The target is a secretion system C-terminal sorting domain-containing protein from an unclassified Imperialibacter, possibly just one domain of it: MAPAVTGVGDNLADKVQVYPNPAQSYIEVMLPDNITKASYRLTQISGQVVKYGDMQLNGGKTKITVEDIGPGVYLLDISGVRYTEVFRVIKN

The starting binder is a nanobody (VHH): QVQLVESGGGLVQAGGSLRLSCAASGFTDIIDNMAWYRQAPGKEREWVAAIIVIIDPIKYADSVKGRFTISRDNAKNTVYLQMNSLKPEDTAVYYCYVTALNHYWGQGTQVTVSA

Predicted starting complex, target first:
Amino acid sequence: MAPAVTGVGDNLADKVQVYPNPAQSYIEVMLPDNITKASYRLTQISGQVVKYGDMQLNGGKTKITVEDIGPGVYLLDISGVRYTEVFRVIKN
Amino acid sequence: QVQLVESGGGLVQAGGSLRLSCAASGFTDIIDNMAWYRQAPGKEREWVAAIIVIIDPIKYADSVKGRFTISRDNAKNTVYLQMNSLKPEDTAVYYCYVTALNHYWGQGTQVTVSA
């Protein structure tokens, strides 16, 4: 097996959690304890950025409100100094 | 079964160029993002360049802007990293990283830049 998701900065993607998906009012992002600064960008499939900001982490978590955006498929781009991650998020 | 196969690494003198390739196969879902990371001995892995496939914004780490170019061949699910003006500090194992339903890493290809 398998392409160990291990051994690669301890697979940062495995340590970042994004829920719920599908989302209705918010997306919660949970980052590993050693990440203290991050930013996000929420982009429509068309390429339009609809929301972005710095993450205000509380216990490694933050919520991104999405009540103000329409239903659809979005890409959530989470970026820090040495990493970038992209998650597909469905807004109902 | 998903596979990522990197190629194109090697030894090159400072100021030189290399072109890395990563062929992605076995995906049953749409690929969302293709990226390159690198890890030098004794250092943490860091991202280098990424293409977010559906919306096509390209991003680069500050340390490589103007020198590296990421591109892809949509028909082949292959991502490339053209590395120009290489410096000794670019010496690292370079990893292909692909996100779809799950997130996948390649095995890595060594790039060594001599002074």

The site centres on the target's strands at R41–T43, L75–S79 and Y83–R88, bordered by loops and a helical turn at A13 and D14. Numbering runs sequentially along each chain, without an antibody scheme. All structures and outcomes here come from computation, and none from an assay. Each candidate is compared with the parent, the best design so far, and mutations are always in the binder.

The starting nanobody cannot be placed reliably on the target, so its CDR1 residues I30 and D32 have no known partners. Is I30T+D32F predicted to be a better binder? No, a poorer one, and the parent stays. This candidate cannot be placed either, leaving no contacts to explain the decline.

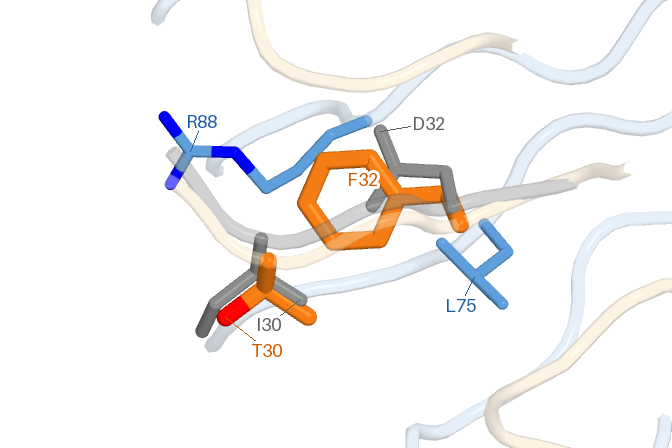
I30T+D32F near target L75 and R88, with old side chains gray, new ones orange and target residues blue. Only one of the repeated predictions is pictured each time, with dashes for its possible hydrogen bonds; the text counts only contacts that most of the models share.

P57 in CDR2 and H103 in CDR3 likewise have no known partners. Would P57R+H103R compromise the hold on the target? Unlikely: the predicted hold tightens greatly, and this becomes the parent. A defined pose emerges. R57 forms a salt bridge with target D77 and lies against target R41 despite their like charges. R103 bridges to target E85, rests on D14 and F87, and hydrogen-bonds to the backbone of A13, D14 and V16. Pairing arginines with acids probably anchors both loops, though this candidate cannot divide the credit.

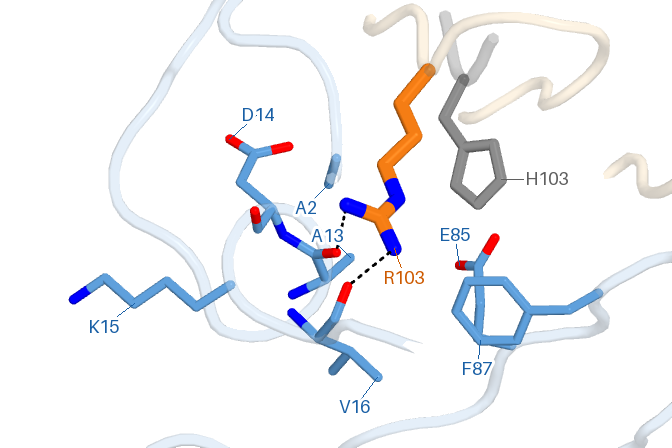
H103R with target A13, D14, V16, E85 and F87.

If we introduce R103S, removing the arginine that links target E85 to the backbone around A13, should we expect improvement? No, expect a steep decline. The pose becomes uncertain. Serine has neither the reach nor the charge for that job, and this lone mutation shows how much the parent depends on R103.

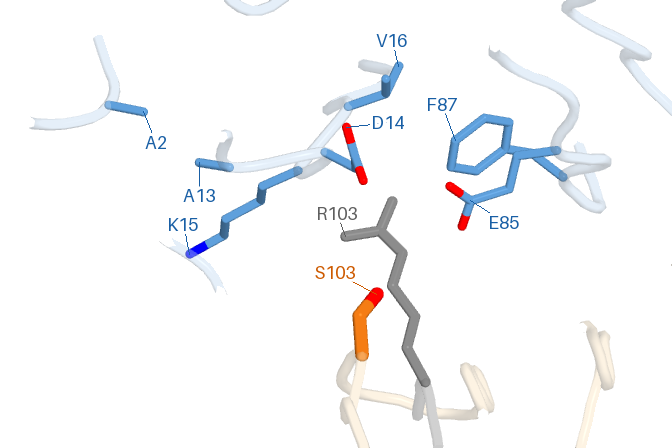
R103S with target A13, D14, V16, E85 and F87.

The binder's D32 lies against target R88 in a salt bridge, while Y97 in CDR3 touches target A13 and E85 and hydrogen-bonds to the latter. What verdict does D32W+Y97W earn? Very unfavourable: predicted binding drops sharply, and no dependable pose remains. Tryptophan offers neither aspartate's charge nor tyrosine's hydroxyl, and adds bulk, so either mutation could be responsible.

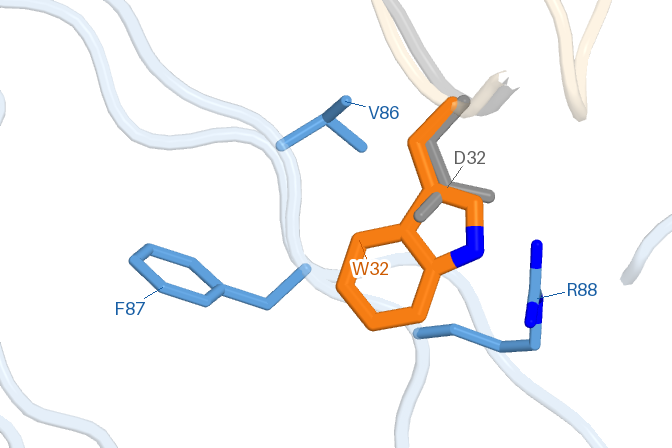
D32W laid onto the parent's pose, near target V86, F87 and R88.

T99 in CDR3 only grazes target E85 and V86. Would T99K be expected to bind more weakly or more strongly? Probably neither, so the parent stays. K99 gains a hydrogen bond to the target's V86 backbone, but Y97 no longer rests on target E85, nor R103 on F87. Gain and losses may cancel.

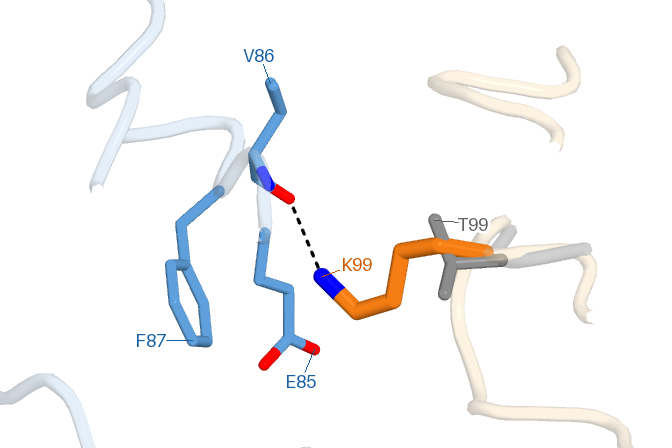
T99K with target E85, V86 and F87.

N33 in CDR1 brushes target V86, and L101 in CDR3 has no lasting partner. Is N33L+L101G predicted to be the better binder? Yes, and it becomes the parent. L33 lightly touches target T84, E85 and V86, G101 touches nothing consistently, and the Y97 contact with target A13 and the R103 contact with F87 disappear. These contacts hardly explain the gain. Leucine may suit the nonpolar V86, or glycine may let CDR3 bend more comfortably.

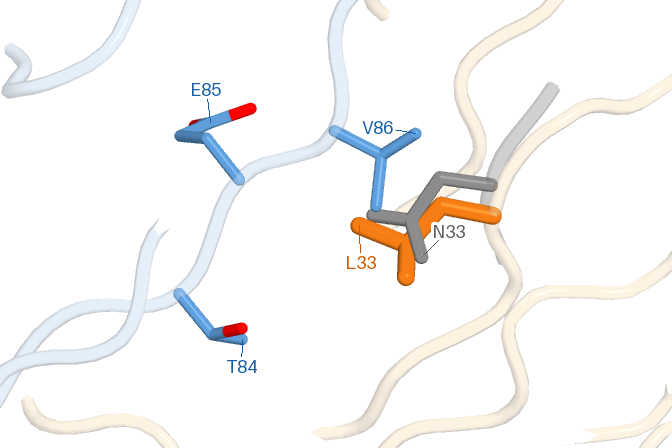
N33L with target T84, E85 and V86.

In this parent, T99 just skims target E85. Would T99K compromise the hold here? Unlikely: the predicted hold tightens, and the mutation is carried forward. K99 again bonds to the target's V86 backbone, but now also lies along E85, with no losses elsewhere. The changes at 33 and 101 may help accommodate it. A mutation's value can depend on its background.

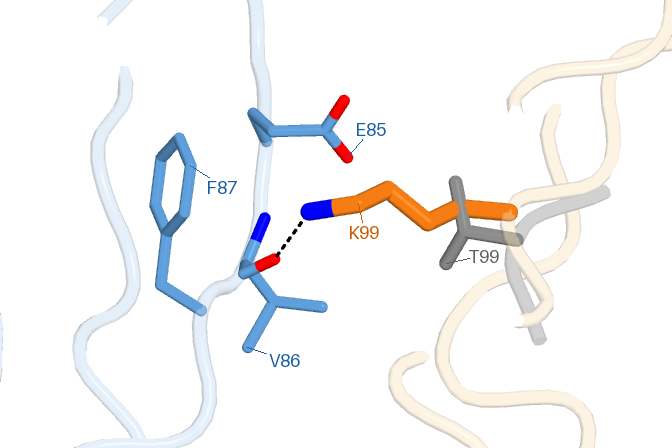
T99K in the N33L+L101G background, with target E85, V86 and F87.

Beside K99 and its contacts with target E85 and V86, R103 now bridges to E85, leans on A13 and D14, and bonds to the A13 backbone. Should we expect K99W+R103K to improve the binder? No, expect a large decline. W99 keeps the backbone bond and covers target E85, V86 and F87, but K103 retains only the A13 bond. L33 gains contact with target E85, and K59 in CDR2 stops resting on T84. Both mutations weaken the charge pairing around E85, which probably outweighs the added surface.

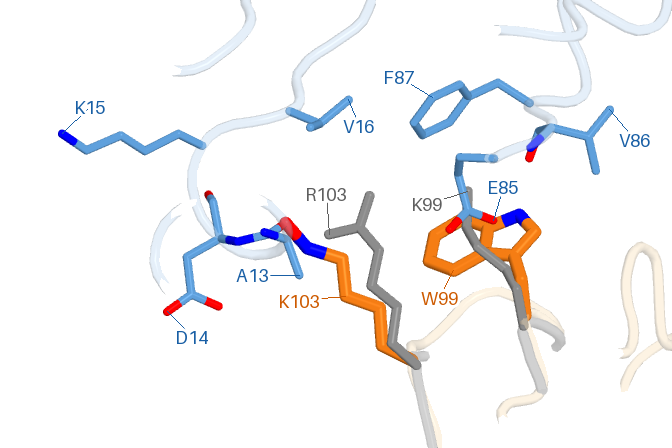
K99W+R103K with target A13, D14, E85, V86 and F87.

The binder's L33 now sits against target V86. What is the verdict on L33R? Strongly unfavourable, with predicted binding far lower. R33 keeps that contact and adds a salt bridge to target D77 and a hydrogen bond to T84. However, I54 in CDR2 loses target L75, and K59 no longer nestles against D77. Since R57 and K59 already pair with that acid, another positive charge may crowd them.

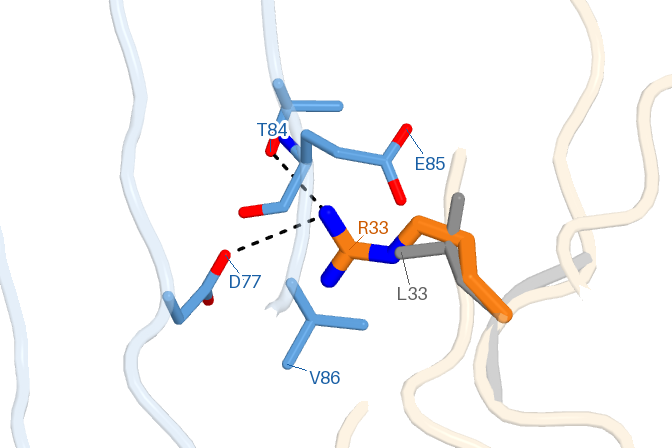
L33R with target D77, T84, E85 and V86.

L33I+K99L alters the residue resting on target V86 and the one bonded to its backbone. Is predicted binding weaker or stronger? Much weaker. I33 still meets V86, but L99 only grazes E85 and V86. R103 loses its bond to target A13, and K59 its close fit against D77. Leucine's side chain cannot hydrogen-bond, a plausible cause, although isoleucine's different branching may contribute.

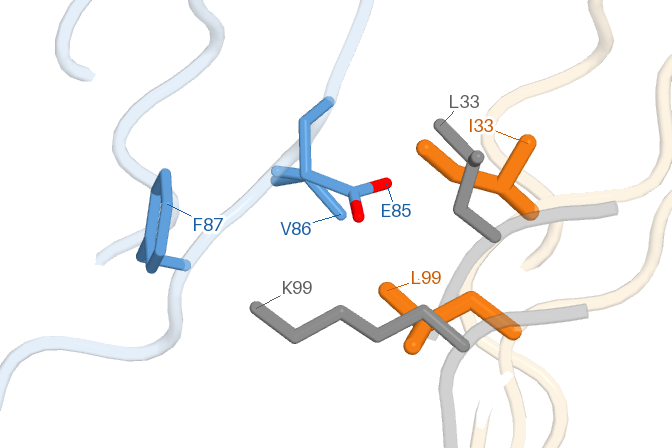
L33I+K99L with target E85, V86 and F87.

The binder's I54 lies on target I45 and L75, and R57 pairs with target D77 beside R41. Is I54D+R57E predicted to bind better? No, far more poorly. The pose shifts: D54 bridges to target R88, E57 brushes I45 and L75, and K59 stops resting on T84. Giving up a hydrophobic contact while reversing the charge facing D77 probably costs more than the new bridge returns.

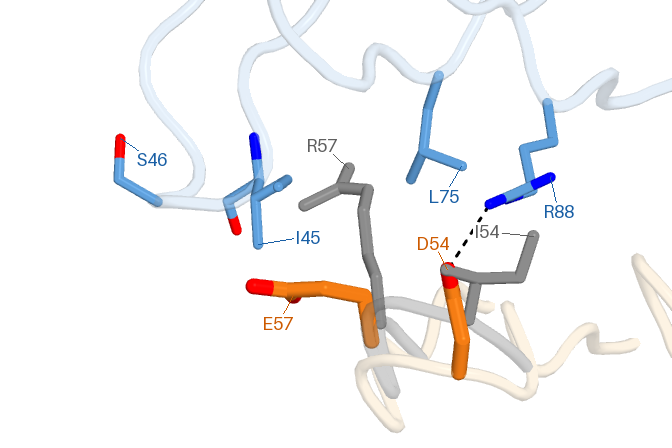
I54D+R57E with the parent laid onto the new pose, near target I45, L75 and R88.

L33 and I54 supply aliphatic contacts to target V86 and to I45 and L75, respectively. Would L33Y+I54F compromise the hold? Yes, severely, by prediction. Y33 spreads across target T84, E85 and V86 and bonds to the T84 backbone, while K99 reaches F87. But F54 keeps only I45, and K59 fits less closely against target D77. One or both rings may be too bulky for CDR2 to seat properly.

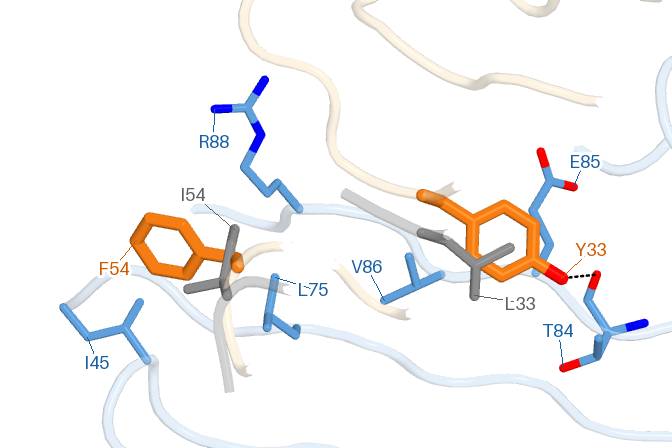
L33Y+I54F with target I45, L75, T84, E85 and V86.

D56 in CDR2 has no regular contact with the target. Should we expect improvement from D56G? No meaningful change is predicted, and the parent stays. G56 also has no partner, so this side chain seems dispensable. I54 slips off target L75, suggesting that this loss alone cannot explain the earlier declines.

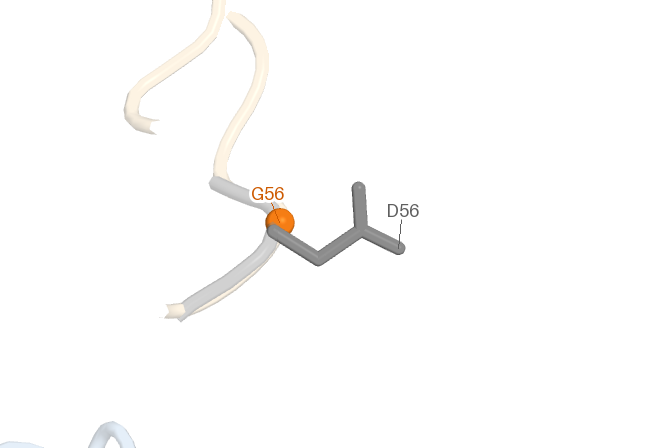
D56G, with no target residue close enough to draw.

What verdict goes to L33T+K99T, which replaces the leucine on target V86 and the lysine spanning E85 and the V86 backbone? Very unfavourable: predicted binding falls a long way. T33 scarcely reaches V86, T99 scarcely reaches E85, and K59 no longer leans on target T84. Threonine looks too short at both positions, and it undoes the earlier gain at 99.

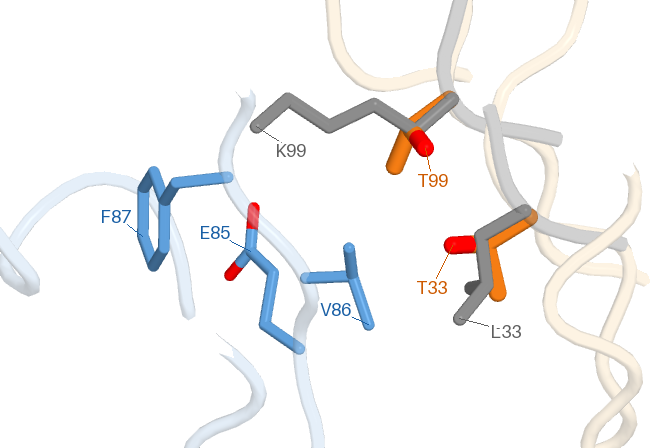
L33T+K99T with target E85, V86 and F87.

The binder's D32 pairs with target R88, next to L33 on target V86. Would D32G+L33E be expected to bind more weakly or more strongly? Far more weakly, and its placement becomes unreliable. Glycine cannot make the salt bridge, and glutamate would bring negative charge near target D77 and E85. Either could be costly.

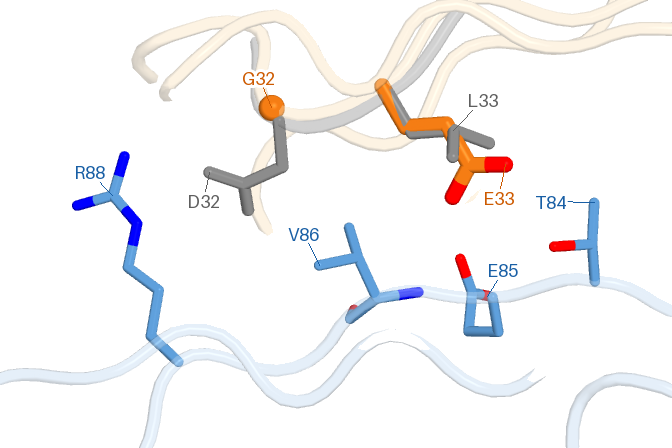
D32G+L33E laid onto the parent's pose, near target T84, E85, V86 and R88.

N102 in CDR3 does not consistently meet the target. Is N102G predicted to be a better binder? No, the two are on par, and the parent stays. G102 makes no lasting contact either, and L33 picks up target E85 without evident benefit. The asparagine seems to contribute little.

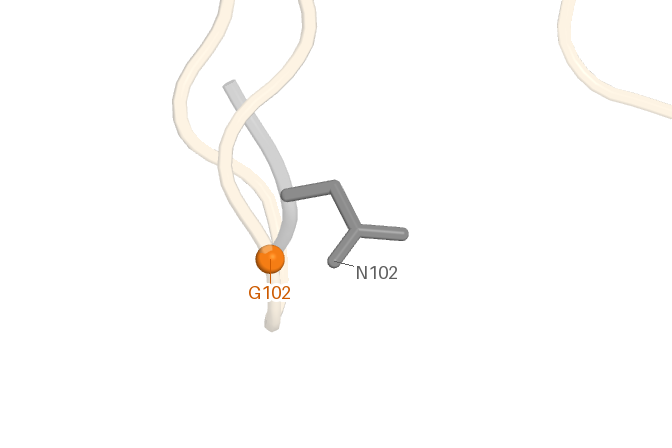
N102G, with no target residue in range.

I58 sits between R57 and K59 in CDR2 but has no stable target partner. Would I58L compromise the hold? Unlikely: the predicted hold stays about the same, and the parent is kept. L58 also stays clear of the target, as suits a conservative swap. K59 stops resting on target T84, so that contact alone seems to matter little.

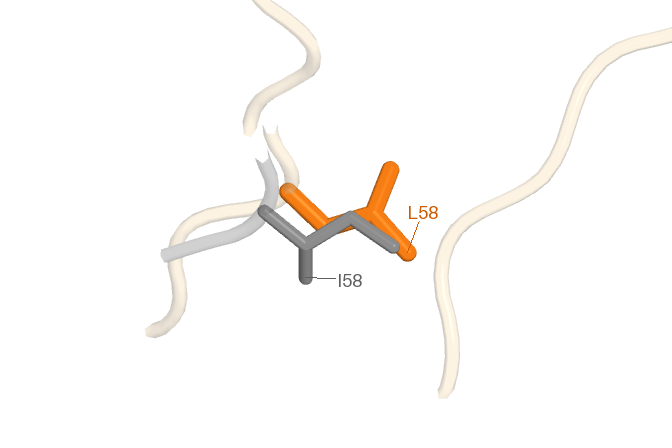
I58L, with no target residue nearby to show.

K59 bridges to target D77, lies against D77 and T84, and hydrogen-bonds to S79 and T84. R103 joins target E85 to A13 and D14. Should we expect K59L+R103K to improve the binder? No, expect a decline. L59 merely brushes T84. K103 touches D14 and bonds to the A13 and D14 backbone, but again misses the E85 bridge. The binder's W105 gains contact with target N11 and a hydrogen bond to D14, perhaps partly offsetting the lost charge pairs.

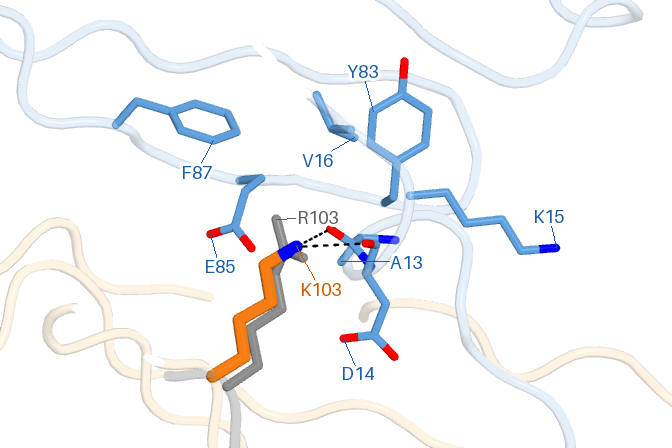
R103K with target A13, D14, E85 and F87.

What is the verdict on L33P+I54L, changing the residues on target V86 and on I45 and L75? Heavily unfavourable: predicted binding plunges, and no trustworthy pose is found. Proline may distort the CDR1 backbone, and it seems a likelier cause than the mild swap at 54, but the two are not separated.

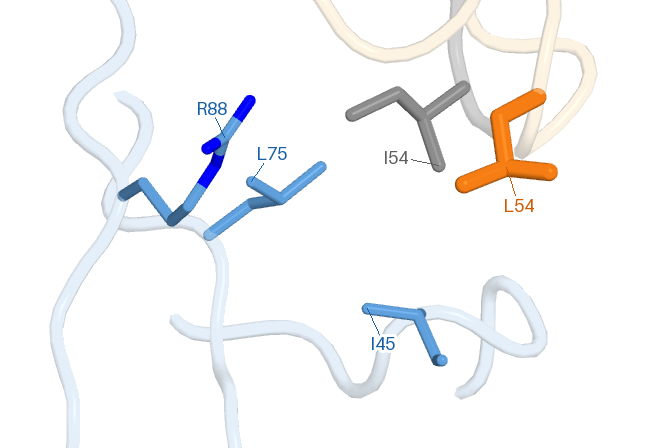
I54L with target I45, L75 and R88.

The best design overall carries N33L+P57R+T99K+L101G+H103R: QVQLVESGGGLVQAGGSLRLSCAASGFTDIIDLMAWYRQAPGKEREWVAAIIVIIDRIKYADSVKGRFTISRDNAKNTVYLQMNSLKPEDTAVYYCYVKAGNRYWGQGTQVTVSA

It is predicted to bind far better than the start, with moderate confidence in the modelled interface.

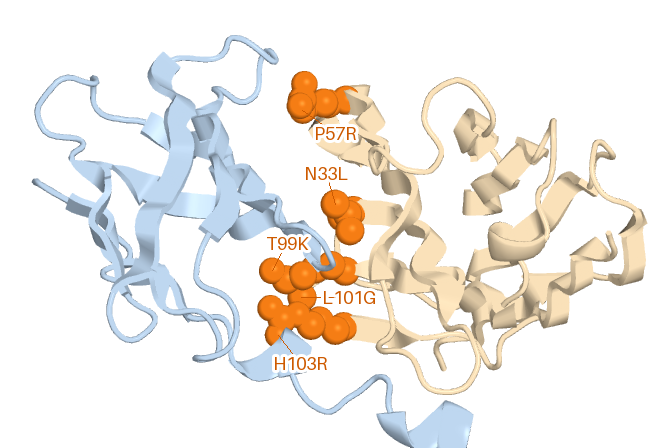
The final complex, with the target pale blue, the binder pale orange and side chains that differ from the start as orange spheres.

For this target, the predictions favour long, positive side chains facing its acids. Binder R103 has the clearest support, linking target E85 to the backbone at A13. K99 helps alongside it once L33 and G101 are present. R57 and K59 meet target D77, and the acidic D32 meets target R88, though these positions were only changed in combination.

The modelled interface also uses aliphatic side chains: binder L33 on target V86, I54 and I55 on I45 and L75, and I52 against D77. Binder Y97 hydrogen-bonds to target E85. In the untested framework, Y37 and W47 bond to the target's backbone between G80 and T84, while E44 and E46 meet R82.

Binder positions 56, 58 and 102 tolerate the mutations tried. The predictions argue against shortening R103 or putting arginine at 33 and, less directly, against other replacements of L33, aromatic bulk at 32, 54 or 99, and acids at 54 or 57. They favour preserving the existing charge pairs and aliphatic fit over adding contacts at their expense.